# Antibody replacements at the interface with a YlxR domain-containing protein

The target, a YlxR domain-containing protein: MKKRKIPMRKDLLTDTMQPKKELVRIVIDKEKNVSVDPTGKKAGRGAYVSLDPTKIKVAKEKHILDRSLGAKVPDGFYDELYSYVDHQKARKELFGDK

The starting antibody Fv, numbered sequentially along each chain: VH: QVQLQESGPGLVKPSETLSLTCTVSGGSISDGRYSWGWIRQPPGKGLEWIGSILATGYTDYNPSLKSRVTISVDTSKNQFSLKMNSMTAADTAVYYCARVRLPDLDSDDENDTDYIDYWGQGTLVTVSS VL: QSALTQPPSVSGAPGQRVAISCTGSSANDDVLGGVHWYQQLPRTAPKLLIYGSNKRPSGVPDRFSGSQSGTSASLVITGLQPEDEADYFCQSNESFLIPGVFGTGTKVTVL

Co-folded model of the target and the binder:
């Protein structure tokens, strides 16, 4: 029987604490490369966003990830993140938490 | 250890531009764990956040000051700077530069937010004709 | 301008306990995020005293402690000493785009 508390992370899109498993991890490595981390196992400094494609568009306009990661985040990464989040939201709505 | 030192004129005439520089030593301004801030304190009064900058050039400004403030960074000199236009007597204050520790977003501590871990010594700027 | 409210002054004799409150300004204020505390000795720059509401950086004596509940935070000094006579400021950050909000400041007087 599992007795662990559910890990919580700050969702950068809502500025609220959310279950880690409901969020998408973004990681910056030591070489300043930014990527989506679907498994949560990539080495580096992480940041977390909810499955909200509309707010990702706002995040791109305001460069929210740049502030949070302390690095320049290319516009192309924001576009990649939007596509990933949009797909994951659609998948969750069709299949639930699988 | 990290040290921060403000430099610039102590006297500014009304309507002119304040220009201050902060020199960082004992650490790198390009360290992605930190941003670099300016705060002011009118004599005998409280602290007011002016703004901050990342080494990448990304800036955050106090909305009430944003129209007349520019913060910039020169990573090759390990320095960041403040310019404030249209100075008035109300802008007389001690100006501090600061290192801001960015939160660890891999933490589940909701109280892990931006804080200042090192302050400069401060420089008094008087606005007088 | 939103501010965090602190009492203007508190006082105590050496060895006593003093507490400083830091409170959001209105019913519209969100719950405070992390609250940080700075000590400003006379004629000096502020220095970090407490971060993340209750954590002490290295070199800060354990007679300083912080806590937070709802829209209020508190700094407690136990075993008050003459060198604790200073101004104390709280700070909170509301979001990723809002500059920090400082408290109004509290002067601690050691009798």
């Amino acid at each position: 029987m599992k007795k662990r508390k559910i890990p919580m992370r700050k969702d950068l899109l809502t500025d609220t604490m959310q279950p880690k498993k409901e969020l998408v991890r973004i990681v910056i490595d030591k070489e300043k490369n930014v990527s989506v981390d679907p498994t949560g196992k990539k080495a580096g400094r992480g940041a977390y966003v909810s499955l909200d494609p509309t707010k990702i568009k706002v995040a791109k306009e305001k460069h929210i990830l740049d502030r949070s990661l302390g690095a320049k985040v290319p516009d192309g990464f924001y576009d990649e993140l939007y596509s990933y989040v949009d797909h994951q939201k659609a998948r969750k709505e069709l299949f639930g938490d699988k | 250890q990290v040290q921060l030192q403000e430099s610039g004129p102590g006297l500014v005439k009304p309507s002119e531009t304040l220009s201050l520089t902060c020199t960082v030593s004992g650490g790198s301004i390009s360290d992605g764990r930190y941003s670099w801030g300016w705060i002011r304190q009118p004599p005998g009064k409280g602290l007011e956040w002016i703004g901050s900058i990342l080494a990448t050039g990304y800036t955050d400004y106090n909305p009430s000051l944003k129209s007349r403030v520019t913060i910039s960074v020169d990573t090759s000199k390990n320095q960041f700077s403040l310019k404030m236009n249209s100075m008035t007597a109300a802008d007389t204050a001690v100006y501090y530069c600061a290192r801001v520790r960015l939160p660890d977003l891999d933490s589940d501590d909701e109280n892990d937010t931006d804080y200042i871990d090192y302050w400069g010594q401060g420089t008094l700027v008087t606005v007088s004709s | 301008q939103s501010a965090l409210t602190q009492p203007p002054s508190v006082s105590g004799a050496p060895g006593q306990r003093v507490a400083i409150s830091c409170t959001g300004s209105s019913a519209n204020d969100d719950v405070l995020g992390g609250v940080h505390w700075y000590q400003q000795l006379p004629r000096t720059a502020p220095k970090l005293l407490i971060y993340g509401s209750n954590k002490r950086p290295s070199g800060v004596p354990d007679r300083f402690s912080g806590s937070q509940s709802g829209t209020s935070a508190s700094l407690v000094i136990t075993g008050l000493q003459p060198e604790d006579e200073a101004d104390y400021f709280c700070q909170s950050n509301e979001s990723f785009l809002i500059p920090g909000v400082f408290g109004t400041g509290t002067k601690v007087t050691v009798l």

Every structure here, and every judgment that binding rises, falls or holds, comes from computation rather than measurement.

## The first and third heavy-chain loops

Heavy-chain G32 grazes target R45, L69 and G70, and heavy-chain D108 rests against target M8. Would G32E/D108K hurt how the starting antibody sticks to the target?

Result: Yes, it is predicted to hurt badly, and the starting design stays as the reference. No reliable complex emerges. A lysine may be unwelcome on this positively charged target, but the two effects cannot be separated.

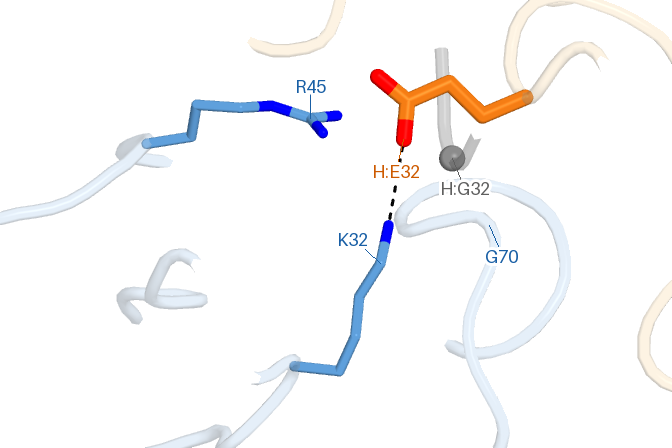
Heavy-chain G32E near target K32, R45 and G70, with the old side chain in gray, the new in orange and target residues in blue. Throughout, dashed lines are the polar contacts of just the one model drawn; the description keeps to bonds found in a majority of the models.

Heavy-chain L105 lies against target L12, A47 and S68. Is the effect of L105Y on affinity enhancing, neutral or detrimental?

Result: Strongly enhancing, by prediction, and this becomes the reference. Tyrosine keeps all three neighbors and adds target K10. Its broad ring probably fills the site better and meets the lysine's hydrocarbon stem.

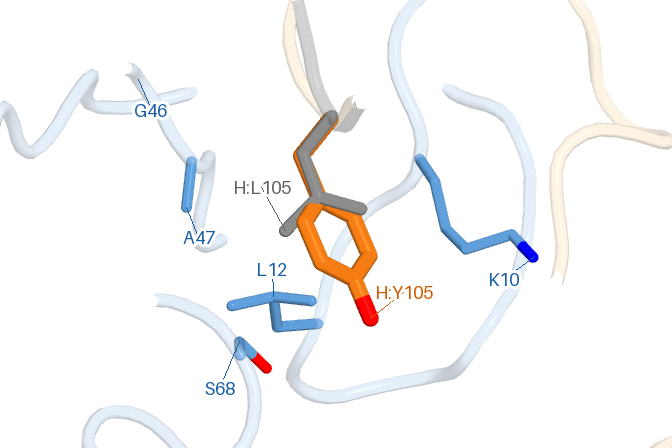
Heavy-chain L105Y with target K10, L12, A47 and S68.

Neither heavy-chain P103 nor light-chain N93 touches the target consistently. In which direction, if any, does binding move with P103R/N93Y?

Result: Upward: predicted binding improves, and both replacements enter the reference. The arginine lies along target K10 despite their like charges, and the tyrosine brushes target R67. Added contact may outweigh the repulsion, though neither replacement can be credited alone.

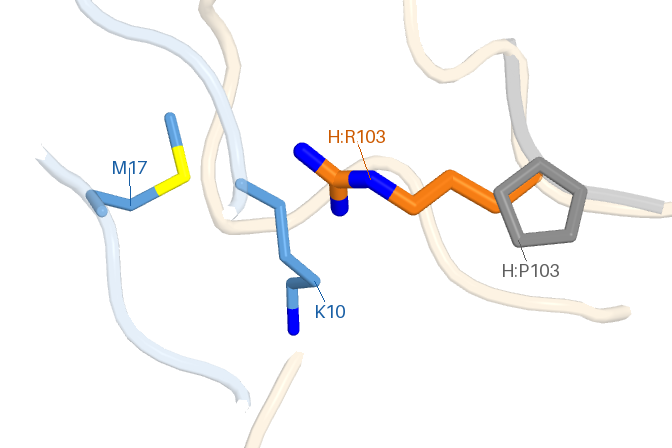
Heavy-chain P103R beside target K10 and M17.

Heavy-chain Y105 contacts target K10, L12, A47 and S68. Heavy-chain D106 forms a salt bridge with target R25 and hydrogen bonds with R9, G46 and Y48. Assume Y105M/D106G is introduced: is binding predicted to drop?

Result: Yes, it is predicted to drop steeply, so the reference stands. No trustworthy binding arrangement is found. Losing both the ring and the carboxylate probably strips the loop of its main hold.

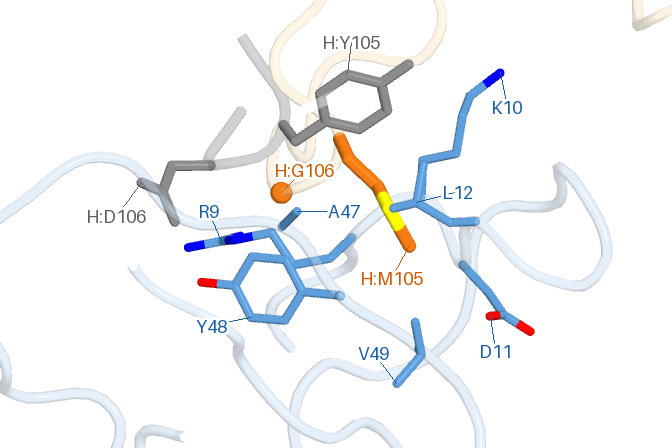
Heavy-chain Y105M/D106G overlaid on the earlier design's pose, near target R9, K10, L12, A47 and Y48.

## The second heavy-chain loop and the light chain

Heavy-chain T56 sits against target A71 and K72. Would T56S weaken binding?

Result: No, likely no real effect is the prediction, and T56 stays. Serine keeps both contacts, suggesting that threonine's methyl group adds little. Heavy-chain R103 also gains a backbone hydrogen bond with target R45, without evident benefit.

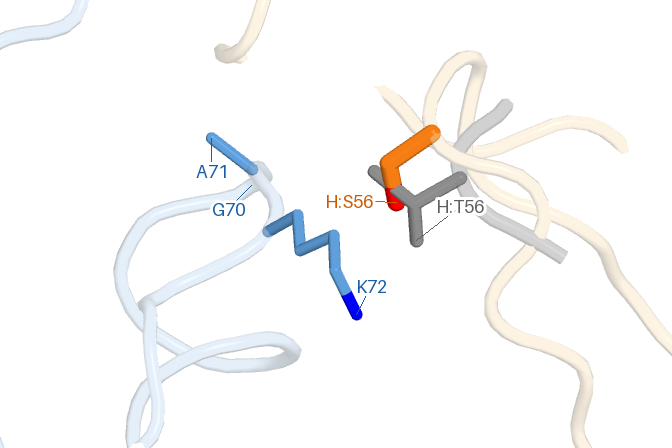
Heavy-chain T56S beside target G70, A71 and K72.

Heavy-chain S30 just reaches target K32, while light-chain F96 leans on target I64 and R67. Is S30E/F96Y enhancing, neutral or detrimental?

Result: Neutral in the model, and neither is kept. The glutamate finds no lasting partner, and the tyrosine only skims target D15. Light-chain I98 now contacts target R67, perhaps making up for the phenylalanine's lost packing.

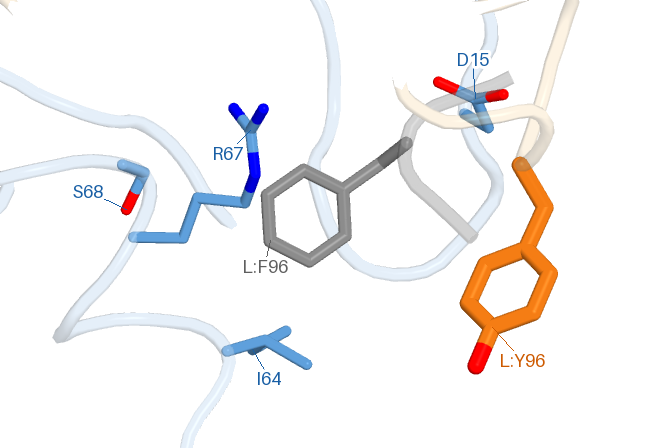
Light-chain F96Y among target D15, I64, R67 and S68.

## Around the target's arginines

Heavy-chain D106 is held by target R9, R25, G46 and Y48, and light-chain Y93 brushes target R67. Which way, if either, does D106E/Y93S shift binding?

Result: Downward: predicted binding deteriorates, and the reference is unchanged. Glutamate keeps the network and even adds a salt bridge with target R9. However, the serine loses touch with the target, heavy-chain L54 leaves target G70, and heavy-chain D108 leaves target M8. The longer acid may displace the antibody, or the tyrosine may be missed.

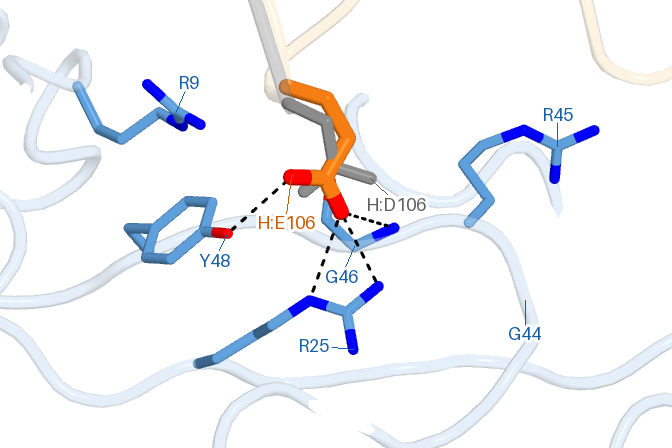
Heavy-chain D106E with target R9, R25, G46 and Y48.

Heavy-chain G32 lightly touches target K32, R45, L69 and G70, and heavy-chain D114 pairs with target R67. With G32D/D114E, is binding predicted to drop?

Result: No, it is predicted to stay level, and neither is adopted. The new aspartate forms salt bridges with target K32 and R45, and the glutamate retains the one with R67. Such charge pairs may barely repay the cost of shedding water.

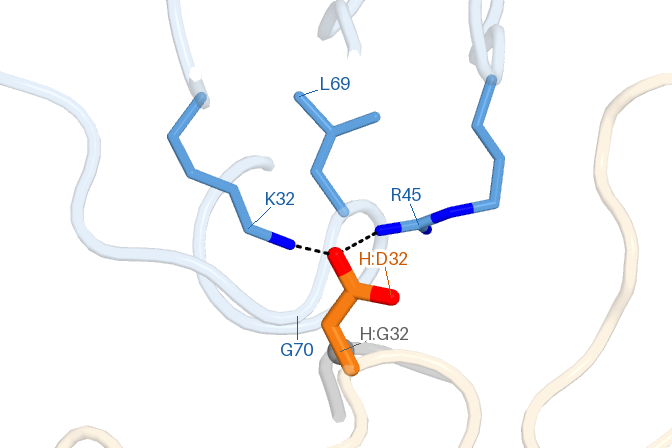
Heavy-chain G32D near target K32, R45, L69 and G70.

Heavy-chain D108 and E110 rest on target M8 and M17, respectively. Would D108L/E110L hurt binding?

Result: Yes, it is predicted to hurt severely, and the reference holds. The complex can no longer be modelled with confidence. Leucines might seem good partners for methionines, but the acids may shape the loop or supply attraction to the basic target.

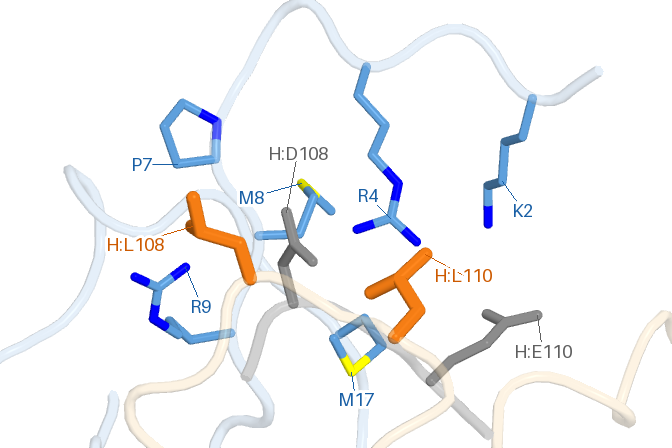
Heavy-chain D108L/E110L near target R4, M8, R9 and M17.

Heavy-chain R33 grazes target R45, and heavy-chain D60 packs and forms a salt bridge with target R67. How would you classify R33F/D60L: enhancing, neutral or detrimental?

Result: Enhancing, as computed, and the pair joins the reference. Phenylalanine settles against target R45, while leucine keeps only slight contact with R67. Light-chain Y93 gains packing and a hydrogen bond with target D15, and heavy-chain L54 trades target G70 for D66. Putting a ring in place of a like charge beside R45 plausibly helps, but its share is not isolated.

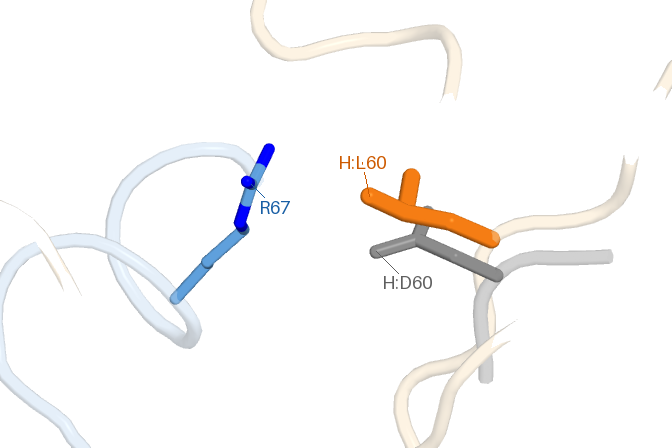
Heavy-chain D60L beside target R67.

## The third heavy-chain loop and its neighbors

Heavy-chain E110 contacts target M17, whereas light-chain L32 has no regular partner on the target. In which direction, if any, does E110P/L32I move binding?

Result: No directional change is predicted, so neither is retained. Proline still meets target M17 and isoleucine stays clear of the target, though heavy-chain D108 slips off target M8. The M17 contact apparently needs no charge.

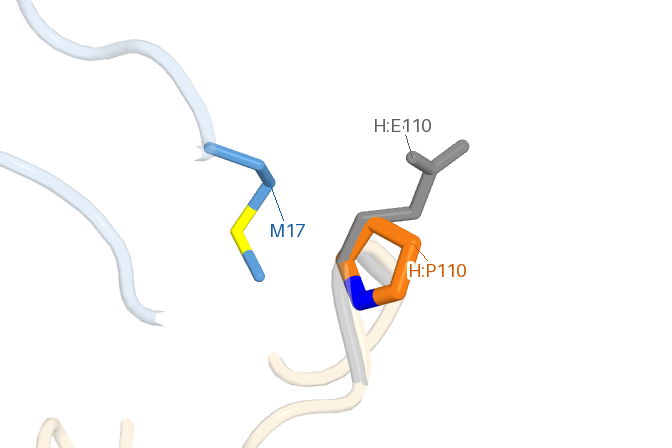
Heavy-chain E110P against target M17.

Heavy-chain R103 runs alongside target K10, and light-chain S95 barely reaches target D15. Assume R103K/S95A is introduced: should binding drop?

Result: Yes, a large drop is predicted, and the reference stays. Both new residues keep the old neighbors, yet light-chain F96 loses its packing on target I64 and its backbone hydrogen bond with R67, and light-chain L97 leaves target K62. That loosening may account for the drop, but the contacts do not reveal which replacement causes it.

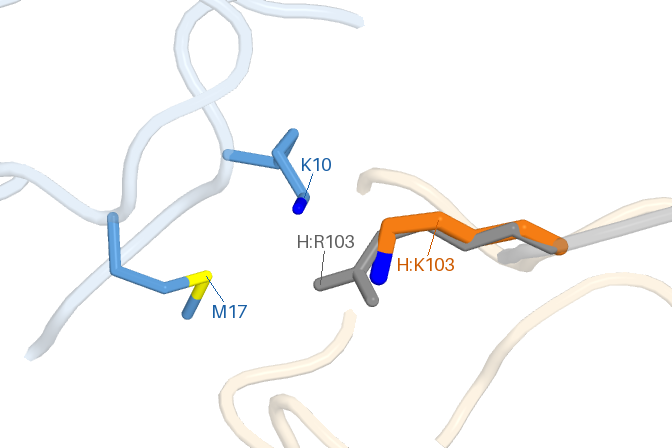
Heavy-chain R103K near target K10 and M17.

Heavy-chain G32 now makes a backbone hydrogen bond with target R45, and heavy-chain D108 touches target M8. Would G32Y/D108I harm binding?

Result: Yes, great harm is predicted, and both are discarded. No dependable pose is found. All three failed pairs that replace D108 point to that acid, although tyrosine could also crowd the glycine's site.

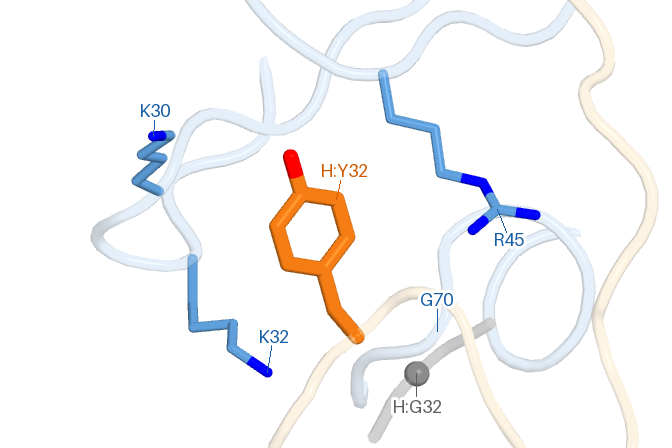
Heavy-chain G32Y near target K30, K32, R45 and G70.

Heavy-chain E110 lies against target M17. Is E110P on its own enhancing, neutral or detrimental?

Result: Neutral, by prediction, and E110 remains. Proline again keeps the M17 contact while heavy-chain D108 loses target M8. Any importance of D108 therefore probably lies in its charge or in loop shape, rather than in that packing.

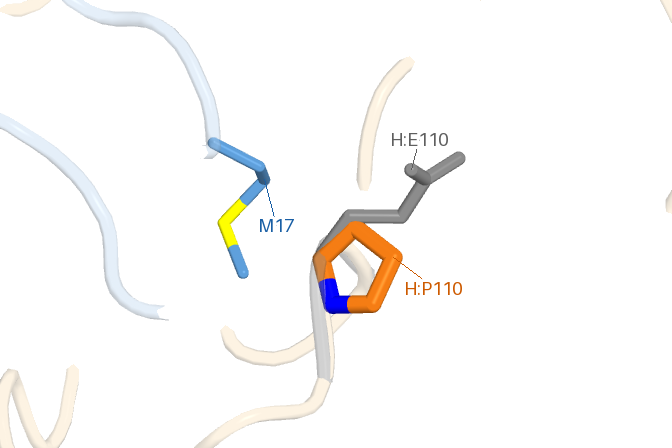
Heavy-chain E110P beside target M17.

Heavy-chain F33 rests on target R45, and heavy-chain D106 engages target R9, R25, G46 and Y48. Which way, if either, does binding go with F33Y/D106Y?

Result: Sharply downward in the prediction, leaving the reference in place. The antibody adopts a different pose, with heavy-chain Y33 on target F95 and heavy-chain Y106 on target K21. A bulky, uncharged ring probably cannot stand in for the aspartate.

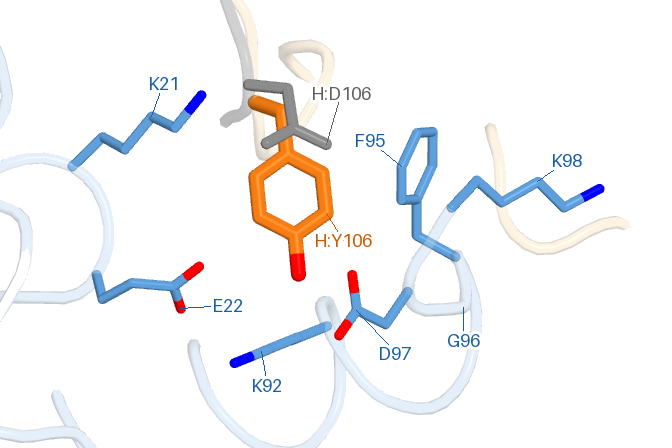
Heavy-chain D106Y, with the old binder overlaid on the new pose, near target K21, E22 and F95.

Heavy-chain F33 contacts target R45, and heavy-chain Y105 meets target K10, L12, A47 and S68. If F33D/Y105L is introduced, is binding predicted to drop?

Result: Yes, it is predicted to fall a long way, and neither is kept. No convincing complex forms. Returning to leucine presumably forfeits tyrosine's earlier gain, and losing the ring beside R45 may add to the damage.

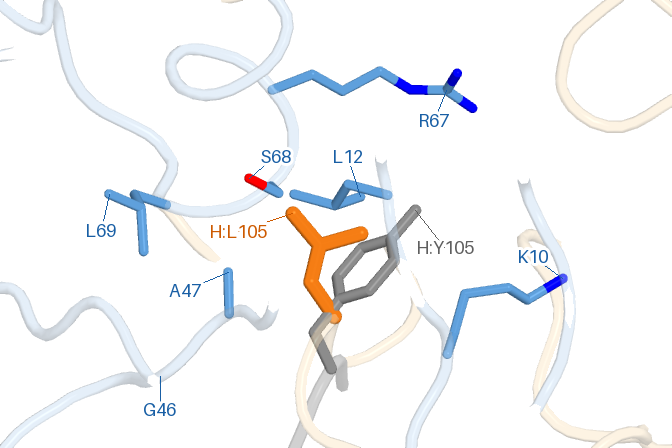
Heavy-chain Y105L overlaid on the earlier design's pose, among target K10, L12, A47 and S68.

## The whole interface

The best design carries heavy-chain R33F/D60L/P103R/L105Y and light-chain N93Y. It has a confidently modelled interface and is predicted to bind far better than the start.

Its sequence: VH: QVQLQESGPGLVKPSETLSLTCTVSGGSISDGFYSWGWIRQPPGKGLEWIGSILATGYTLYNPSLKSRVTISVDTSKNQFSLKMNSMTAADTAVYYCARVRLRDYDSDDENDTDYIDYWGQGTLVTVSS VL: QSALTQPPSVSGAPGQRVAISCTGSSANDDVLGGVHWYQQLPRTAPKLLIYGSNKRPSGVPDRFSGSQSGTSASLVITGLQPEDEADYFCQSYESFLIPGVFGTGTKVTVL

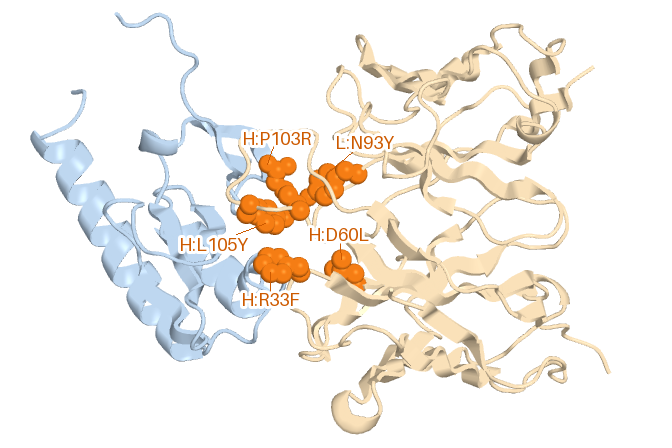
The final complex, with the target in pale blue, the binder in pale orange and side chains that differ from the start as orange spheres.

What does this target want from a binder? The predictions favor an aromatic ring beside a short acid in the third heavy-chain loop. Y105, the only isolated gain, covers target K10, L12, A47 and S68, while D106 ties together target R9, R25, G46 and Y48. They also favor keeping heavy-chain D108 and R103, on evidence from paired replacements only.

Around that core, the favored design sets rings against the target: heavy-chain F33 on R45, heavy-chain Y58 on H63, D66 and R67, light-chain Y93 on D15, and light-chain F96 on L12, I64 and R67. Heavy-chain D114 pairs with target R67, and glutamate appears to serve there too. Heavy-chain position 56 tolerates serine, and position 110 tolerates proline.

The predictions argue against shrinking heavy-chain Y105, replacing heavy-chain D106 or D108, or assuming that a conservative swap is harmless. Nor do they reward salt bridges for their own sake: variants that gain them stay level or decline, while one that gives up a salt bridge improves.